# A helical minibinder against a Ras-GEF N-terminal domain

The target is an N-terminal Ras-GEF domain-containing protein from Percomorphaceae, possibly just one domain of it: TMGSSTLGKAASLDALLVECIHAFDDNGDLHANLLPRTLLLMHRWYVTSTELAGKLLMIYPIWQNKNSCRMTRFWIVTFPAEFNLDLGLIQITEEFREVAAQLGCEEHFKLIDISAM

The starting binder has 81 residues: SSKVSFDDITELFFSALFMIVFLYKNGYIDEEEAEEFLKELEKYFIYAKKLEASGGSQEDIEKLKKALEKFLEYLEERANR

The predicted pose of the binder on its target:
Amino acid sequence: TMGSSTLGKAASLDALLVECIHAFDDNGDLHANLLPRTLLLMHRWYVTSTELAGKLLMIYPIWQNKNSCRMTRFWIVTFPAEFNLDLGLIQITEEFREVAAQLGCEEHFKLIDISAM
Amino acid sequence: SSKVSFDDITELFFSALFMIVFLYKNGYIDEEEAEEFLKELEKYFIYAKKLEASGGSQEDIEKLKKALEKFLEYLEERANR
């Protein structure tokens, strides 16, 4: 086998994020899948939260990807302090909400609400 | 480099995460096994965060690096099973 995982180095954050998106079933349930939590817990060692949230936003408009919103909602619920402390994350999250409003997606707009925080 | 840094530790963490996903997607491990490996990786990460916050000794950081290297080696061996 390879000494250090070439696949680990070659695999992109994009690939991990896609797997996180796919972890949510049609009802938004993770069924104890720990990949989204693990990625969110560890991500700041690798990329800024603004960059990660930006990637979720880039996915969203093409197919009104509900799981991109669910991943963002899961982040807000699981690590709420980050949404009070990181101005870049706050700004990109509000941009995400604005995009949902522009597309007329009231459900998604409500999911990614950080105003009570 | 002759000195272990948290950049090295970060690389090992993401290598392990990518490997767990690889093993699962290619059928080397099932979902239950993948979740157990993710739990183990989280335990290492929590400890690593504690060391980072407290200014852990070079000895402790080196011990963590070795543990992560052994964990990654174990994951790689599952692909050869």

The site on the target is mostly helical. One stretch presents K9, S12, L13, L16 and E19. A loop contributes H31, A32 and N33, and leads into a largely nonpolar surface formed by L34, L35, T38, L39, L41, M42, W45 and Y46, with the charged R37 alongside. The binder meets this site mainly with its first two helices.

All structures and binding effects here come from computation, and none has been measured. Each trial makes one or more replacements in the baseline, the best design up to that point, and is judged against it.

## The surface around target M42 and W45

In trial 1, the predicted effect of F45→Q on binding is a large reduction. Binder F45, in helix 2, lies against target L41, M42 and W45, and with glutamine the model finds no reliable placement for the binder. A flexible polar amide is probably a poor substitute for a ring covering these nonpolar side chains. The starting design remains the baseline.

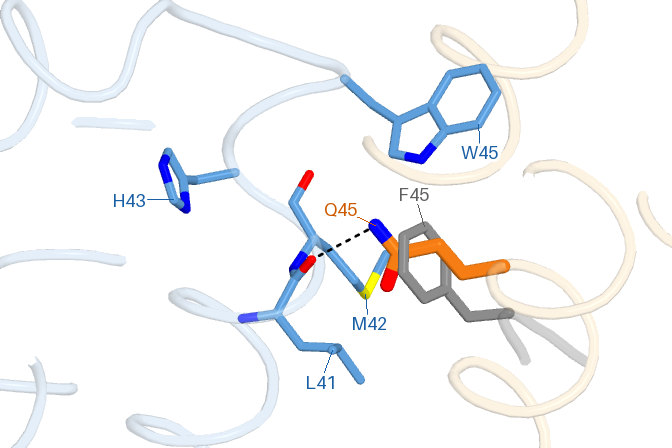
F45→Q near target L41, M42, H43 and W45, with the old side chain in gray, the new one in orange and target residues in blue. Only one of the repeated predictions is pictured each time, with dashes for its possible hydrogen bonds; the description keeps to bonds found in a majority of the models.

Trial 2, F14→L/K39→L/F45→N, is predicted to destabilize the complex. In the baseline, binder F14 in helix 1 touches target L16, M42 and Y46, while binder K39 in helix 2 rests on target L34. The variant has no dependable bound structure. Removing both aromatic rings is a plausible cause, but the replacements cannot be judged separately, and none is kept.

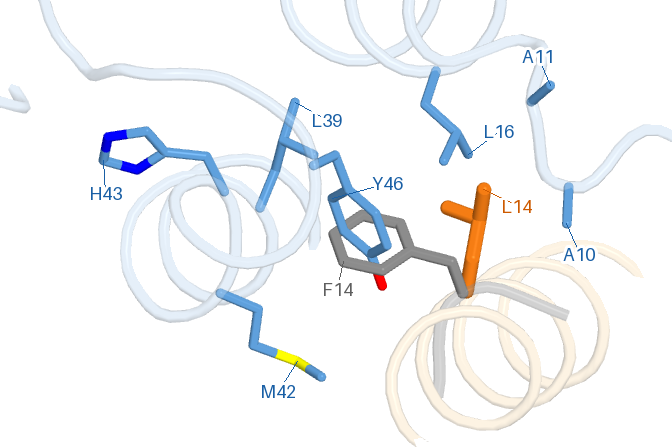
F14→L, with target residues including L16, L39, M42 and Y46.

In trial 3, A48→S is computed to be unfavorable for binding. The methyl group of binder A48, in helix 2, sits against target W45, and with serine the docking becomes uncertain. Serine is more polar and a weaker helix former, and either property could matter beside the indole ring. Alanine stays.

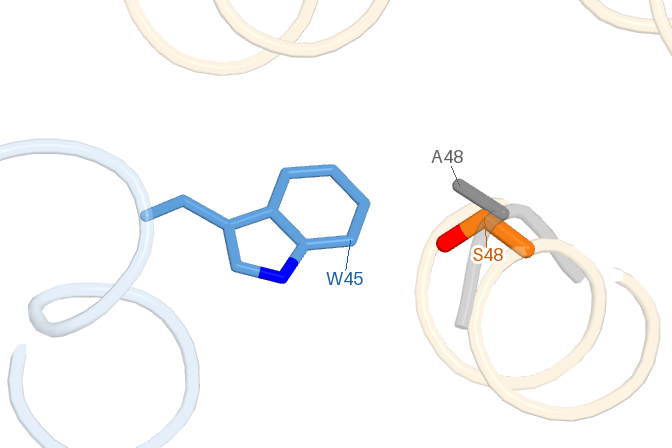
A48→S beside target W45.

Trial 4, E11→W/A48→M, is predicted to reduce affinity sharply. Binder E11, in helix 1, forms a salt bridge with target K9 that tryptophan cannot make, and methionine adds bulk where alanine meets target W45. No trustworthy complex emerges, so lost charge pairing and crowding are both only possibilities. The pair is dropped.

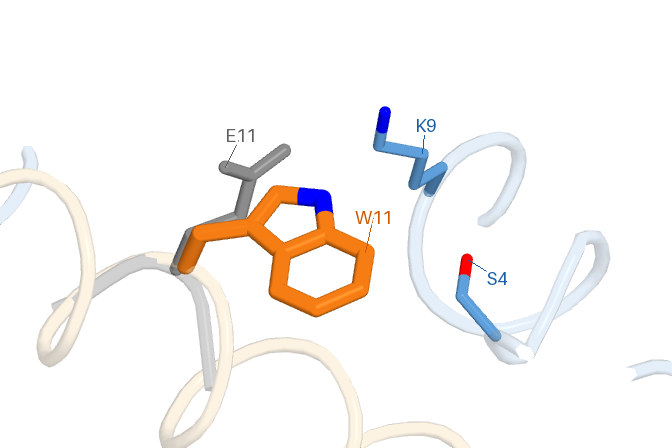
E11→W near target S4 and K9, with the variant laid onto the earlier design's pose.

## Along the binder's two contact helices

Trial 5, L38→E/F45→A, is expected to bind far worse than the baseline. Binder L38, in helix 2, nestles against target L34, L35 and T38. Glutamate brings a charge to that mostly nonpolar patch, while alanine removes the ring at binder position 45. The model cannot settle on a binding mode. Either replacement might suffice to explain this, and both are discarded.

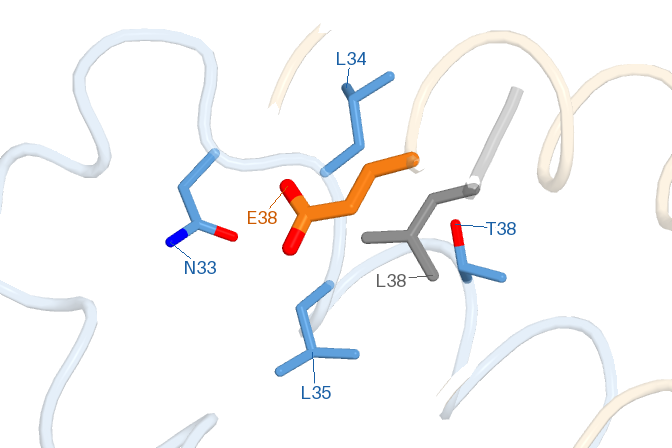
L38→E beside target N33, L34, L35 and T38.

In trial 6, the modelled effect of E42→D is a large loss of binding. Binder E42, in helix 2, lies along target L41 and forms a salt bridge with target R37. Aspartate keeps the charge, yet the binder's placement becomes unreliable. Being one methylene shorter, it may struggle to reach the arginine, and it also suits helices less well. Glutamate stays.

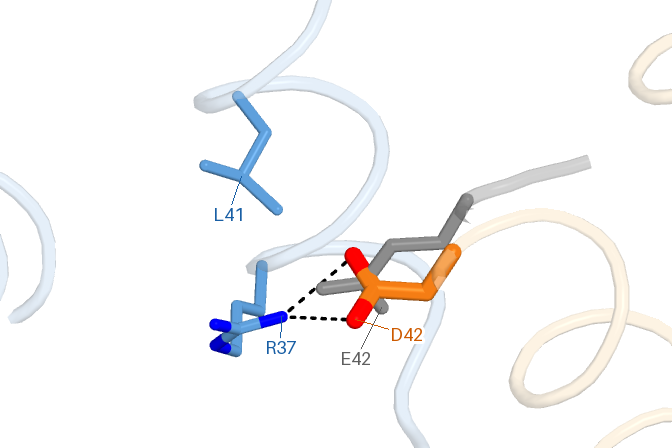
E42→D beside target R37 and L41.

Trial 7, F18→Y/K25→I/E52→L, is predicted to destabilize the complex severely. In helix 1, binder F18 touches target S12 and binder K25 pairs with target E19. In helix 2, binder E52 packs against and hydrogen-bonds to target W45. Isoleucine and leucine cannot make those polar interactions, but with no credible bound structure the cause stays unresolved. The baseline is unchanged.

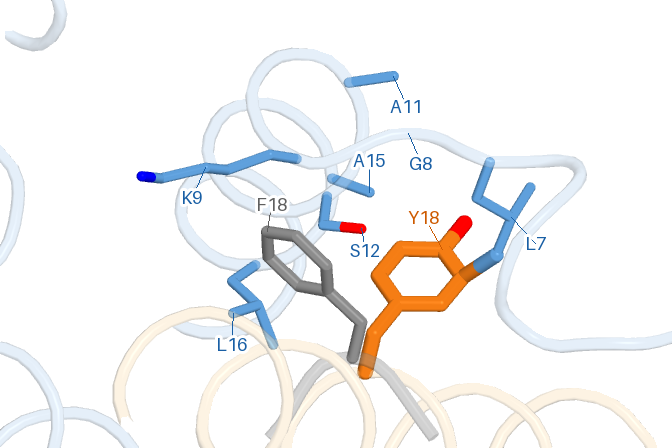
F18→Y, with target residues including L7, S12, A15 and L16.

In trial 8, F14→V is computed to be strongly unfavorable. The phenylalanine spans target L16, M42 and Y46, linking the site's two helical stretches, and the valine variant cannot be placed with confidence. Since this replacement stands alone, it suggests that nonpolar character is insufficient here and that the ring's size and shape matter. Binder F14 is retained.

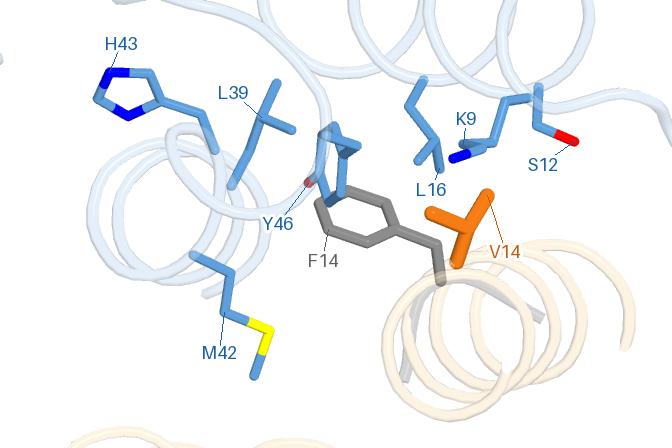
F14→V among target residues including S12, L16, M42 and Y46.

## The target's loop and the W45 flank

Trial 9, E35→N/K49→V, is predicted to enhance affinity. Binder E35, in helix 2, touches target N33 and L34 and hydrogen-bonds to the L34 backbone. Asparagine gives up the N33 contact, keeps those with L34 and adds a hydrogen bond to the backbone of target A32. Its amide can both donate and accept, which may suit an exposed backbone. Further along helix 2, valine rests on target W45 as lysine did. The credit cannot be divided, and both replacements enter the baseline.

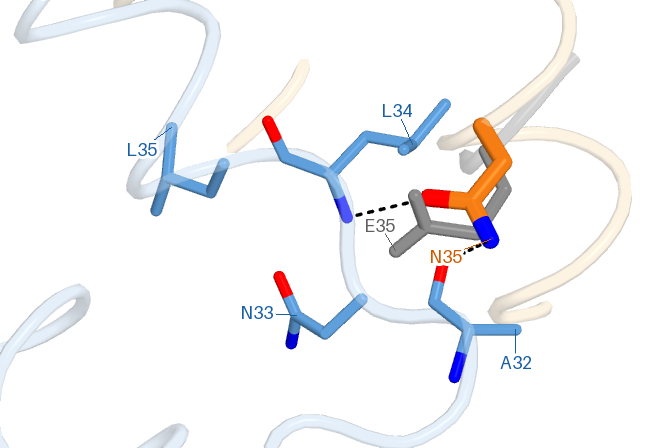
E35→N beside target A32, N33, L34 and L35.

Trial 10, F13→M, is expected to bind better than this new baseline. Binder F13, in helix 1, touches target M42 and W45, whereas methionine holds only W45. Meanwhile, binder F14 gains contact with target M42 and loses target L13. A flexible nonpolar chain may let the neighbors settle more comfortably, though the contacts alone do not establish why. M13 is carried forward.

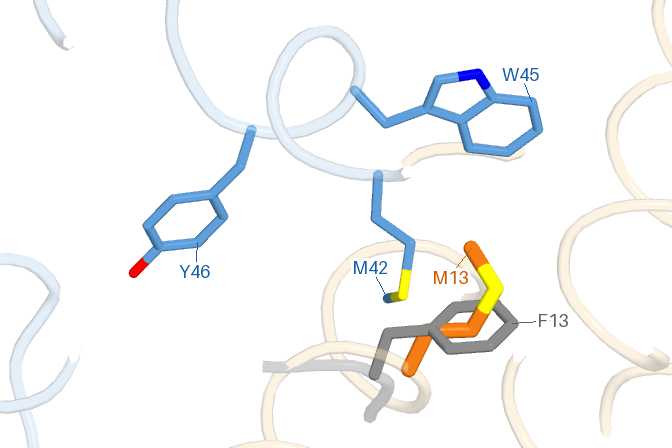
F13→M beside target M42, W45 and Y46.

In trial 11, the predicted effect of F22→M/E52→G/E76→R is about neutral. Binder positions 22, in helix 1, and 76, in helix 3, have no consistent target contact before or after. Glycine at 52 gives up target W45, as do binder F6 and V49, while helix 1 shifts its contacts and binder T10 gains a backbone hydrogen bond to target Y46. These outer W45 contacts seem dispensable, or their loss is offset. The baseline stands.

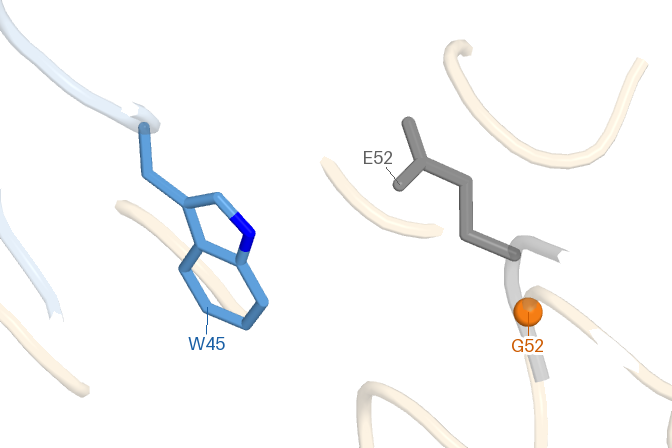
E52→G near target W45.

## Target S12, E19 and R37 and their neighbors

Trial 12, F18→E, is predicted to destabilize the complex. In the current baseline, binder F18 reaches target L7, S12 and L16. Glutamate still touches S12 and L16 and adds a hydrogen bond to S12, but loses L7. In this setting, the new bond apparently does not repay the lost nonpolar cover. The replacement is not adopted.

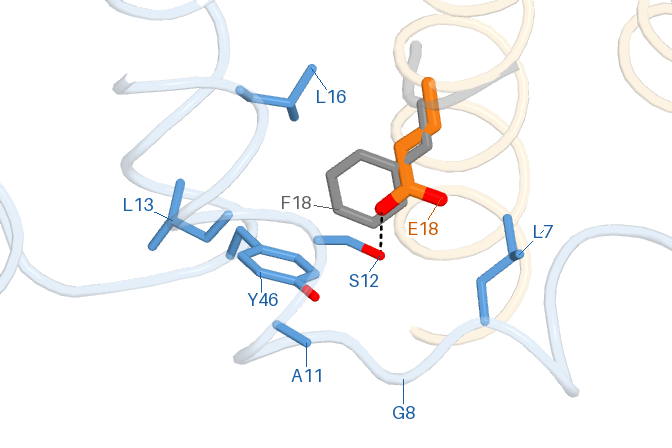
F18→E, with target residues including L7, S12, L13 and L16.

In trial 13, K25→R/K39→L/L41→I is computed to have essentially no effect on binding. Each new side chain does its predecessor's job. Arginine maintains the salt bridge with target E19, leucine rests on target L34, and isoleucine, in helix 2, touches target M42. Elsewhere, binder M13 picks up target M42, binder E42 hydrogen-bonds to target T38, and binder F18 loses target L16. The set appears tolerated but is not carried forward.

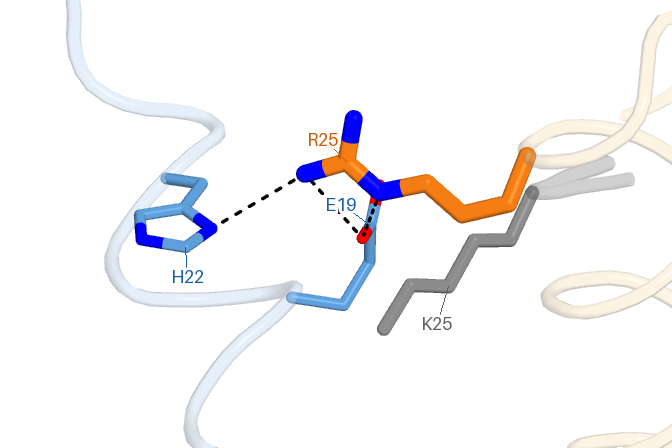
K25→R beside target E19 and H22.

Trial 14, F14→N/E31→I/E42→R, is predicted to reduce affinity greatly. Asparagine removes the ring lying on target M42 and Y46, and arginine puts a positive charge at the position that pairs with target R37. Binder E31, in helix 2, only grazes the target's loop in the baseline. No reliable complex is found. The loss fits the earlier trials at binder positions 14 and 42, but says little about position 31. All three are dropped.

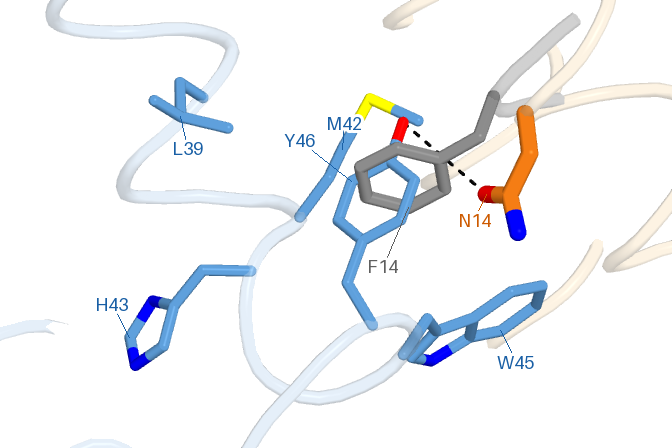
F14→N among target L39, M42, H43, W45 and Y46.

Trial 15, T10→P/F18→E/E31→F, is expected to bind better than the baseline. Proline, in helix 1, keeps threonine's packing on target W45 and Y46, and its backbone gains a hydrogen bond to Y46. Phenylalanine at 31 settles on target A32 and N33, where glutamate barely reached. E18 hydrogen-bonds to target S12 but lacks the ring's contacts with target L7 and L16.

The neighbors adjust too: binder M13 gains target M42, binder F14 trades M42 for target K9 and S12, and binder V21 and V49 lose target E19 and W45, respectively. Because F18→E alone is unfavorable, the gain probably comes from its companions or from the combination. All three join the baseline.

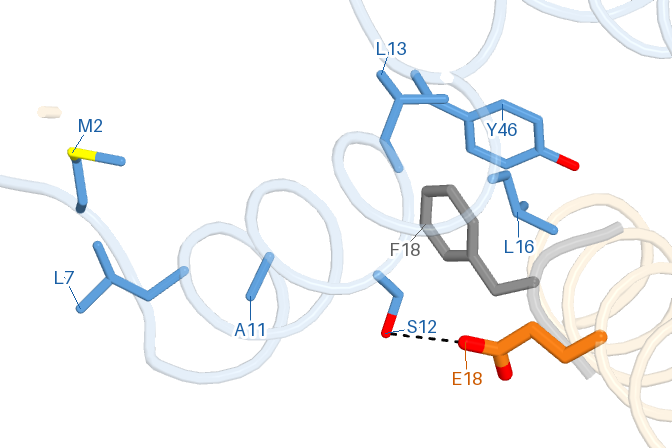
F18→E, with target residues including L7, A11, S12, L13 and L16.

In trial 16, the modelled effect of M13→R/K25→V is a large reduction in binding. Methionine packs against target M42 and W45, whereas arginine only brushes them and Y46, as might be expected of a charge facing nonpolar surface. Valine still touches target E19 but cannot form lysine's salt bridge. Binder E42 and A48 also lose target T38 and W45, respectively. Either replacement could be responsible, and neither is kept.

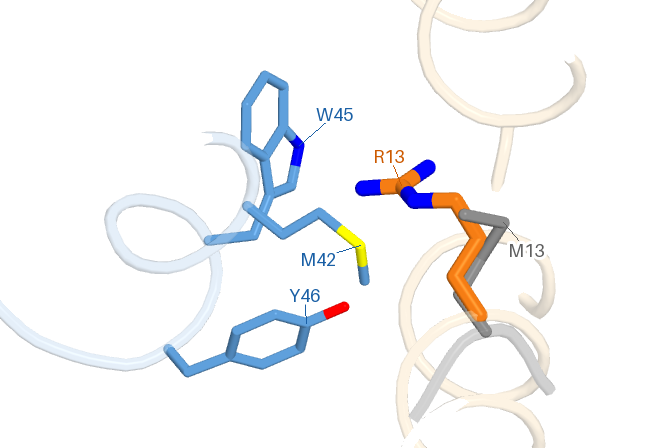
M13→R beside target M42, W45 and Y46.

Trial 17, E42→Y, is predicted to destabilize the complex. Tyrosine lies against target R37 and L41, but forfeits glutamate's salt bridge with R37 and hydrogen bond to target T38. Binder L17 gains some packing while binder L38 and L41 lose some. Together with the aspartate trial, this suggests that the position needs both negative charge and reach. E42 stays.

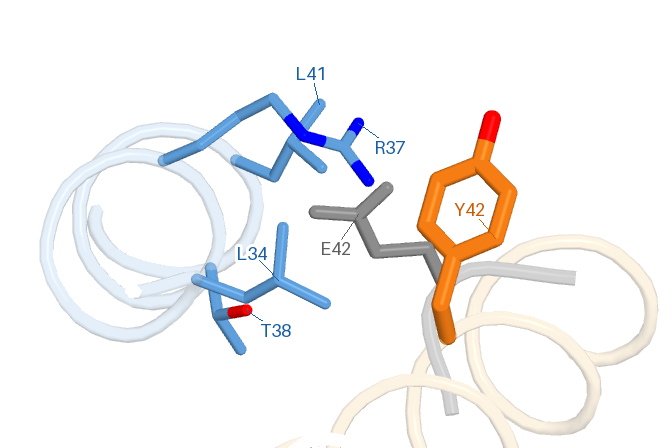
E42→Y beside target L34, R37, T38 and L41.

In trial 18, E18→K is computed to leave binding about the same. Lysine still touches target S12 but makes no hydrogen bond to it, and binder L17 gains contact with target M42. Tolerance of a charge reversal suggests that neither the negative charge nor that bond is essential here. The baseline keeps E18.

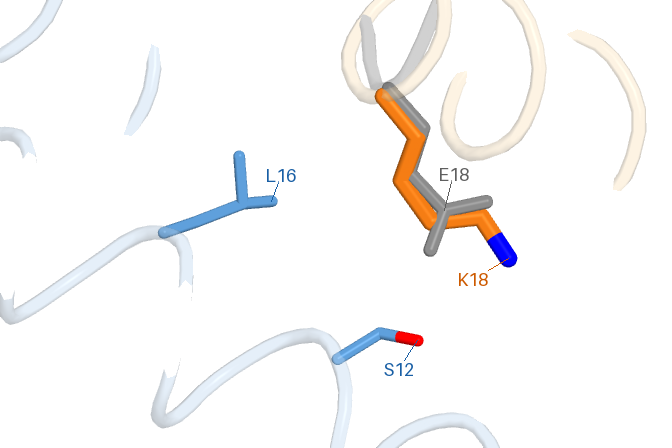
E18→K beside target S12 and L16.

## The whole interface

The best design overall is the one from trial 15: SSKVSFDDIPELMFSALEMIVFLYKNGYIDFEEANEFLKELEKYFIYAVKLEASGGSQEDIEKLKKALEKFLEYLEERANR

It carries T10→P/F13→M/F18→E/E31→F/E35→N/K49→V. It is predicted to bind far better than the starting design, and its interface is modelled with confidence.

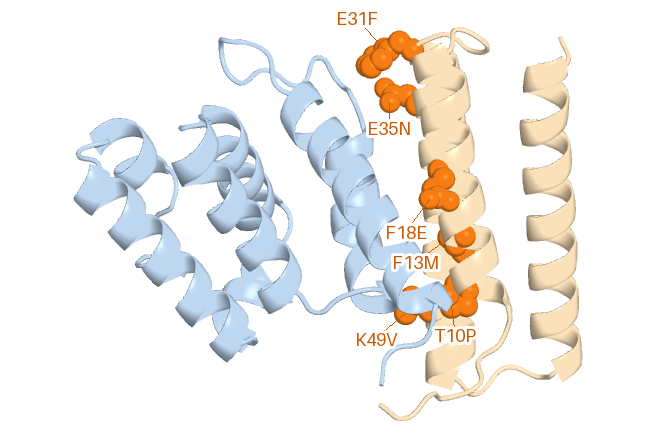
The final complex, with the target in pale blue, the binder in pale orange and side chains that differ from the start as orange spheres.

The predictions favor a nonpolar core over target L16, L35, L41, M42, W45 and Y46. In the binder, that means phenylalanines at 14 and 45, methionine at 13 and a small alanine at 48, with I9, L17, V21, L38 and L41 completing the packing. Around this core they favor binder E42 reaching target R37 and T38, and probably a positive side chain at 25 facing target E19.

Binder N35 and F31 at the target's loop, and P10 beside target Y46, belong to favorable combinations, although none is tested alone. Binder position 18 accepts either charge in the final setting, and positions 22, 52 and 76 appear permissive.

The predictions argue against shrinking either core phenylalanine, putting serine at 48, or exchanging E42 for a shorter or uncharged residue. Combinations that place a charge at binder position 13 or 38, or remove the charge at 25, also fare poorly in the models.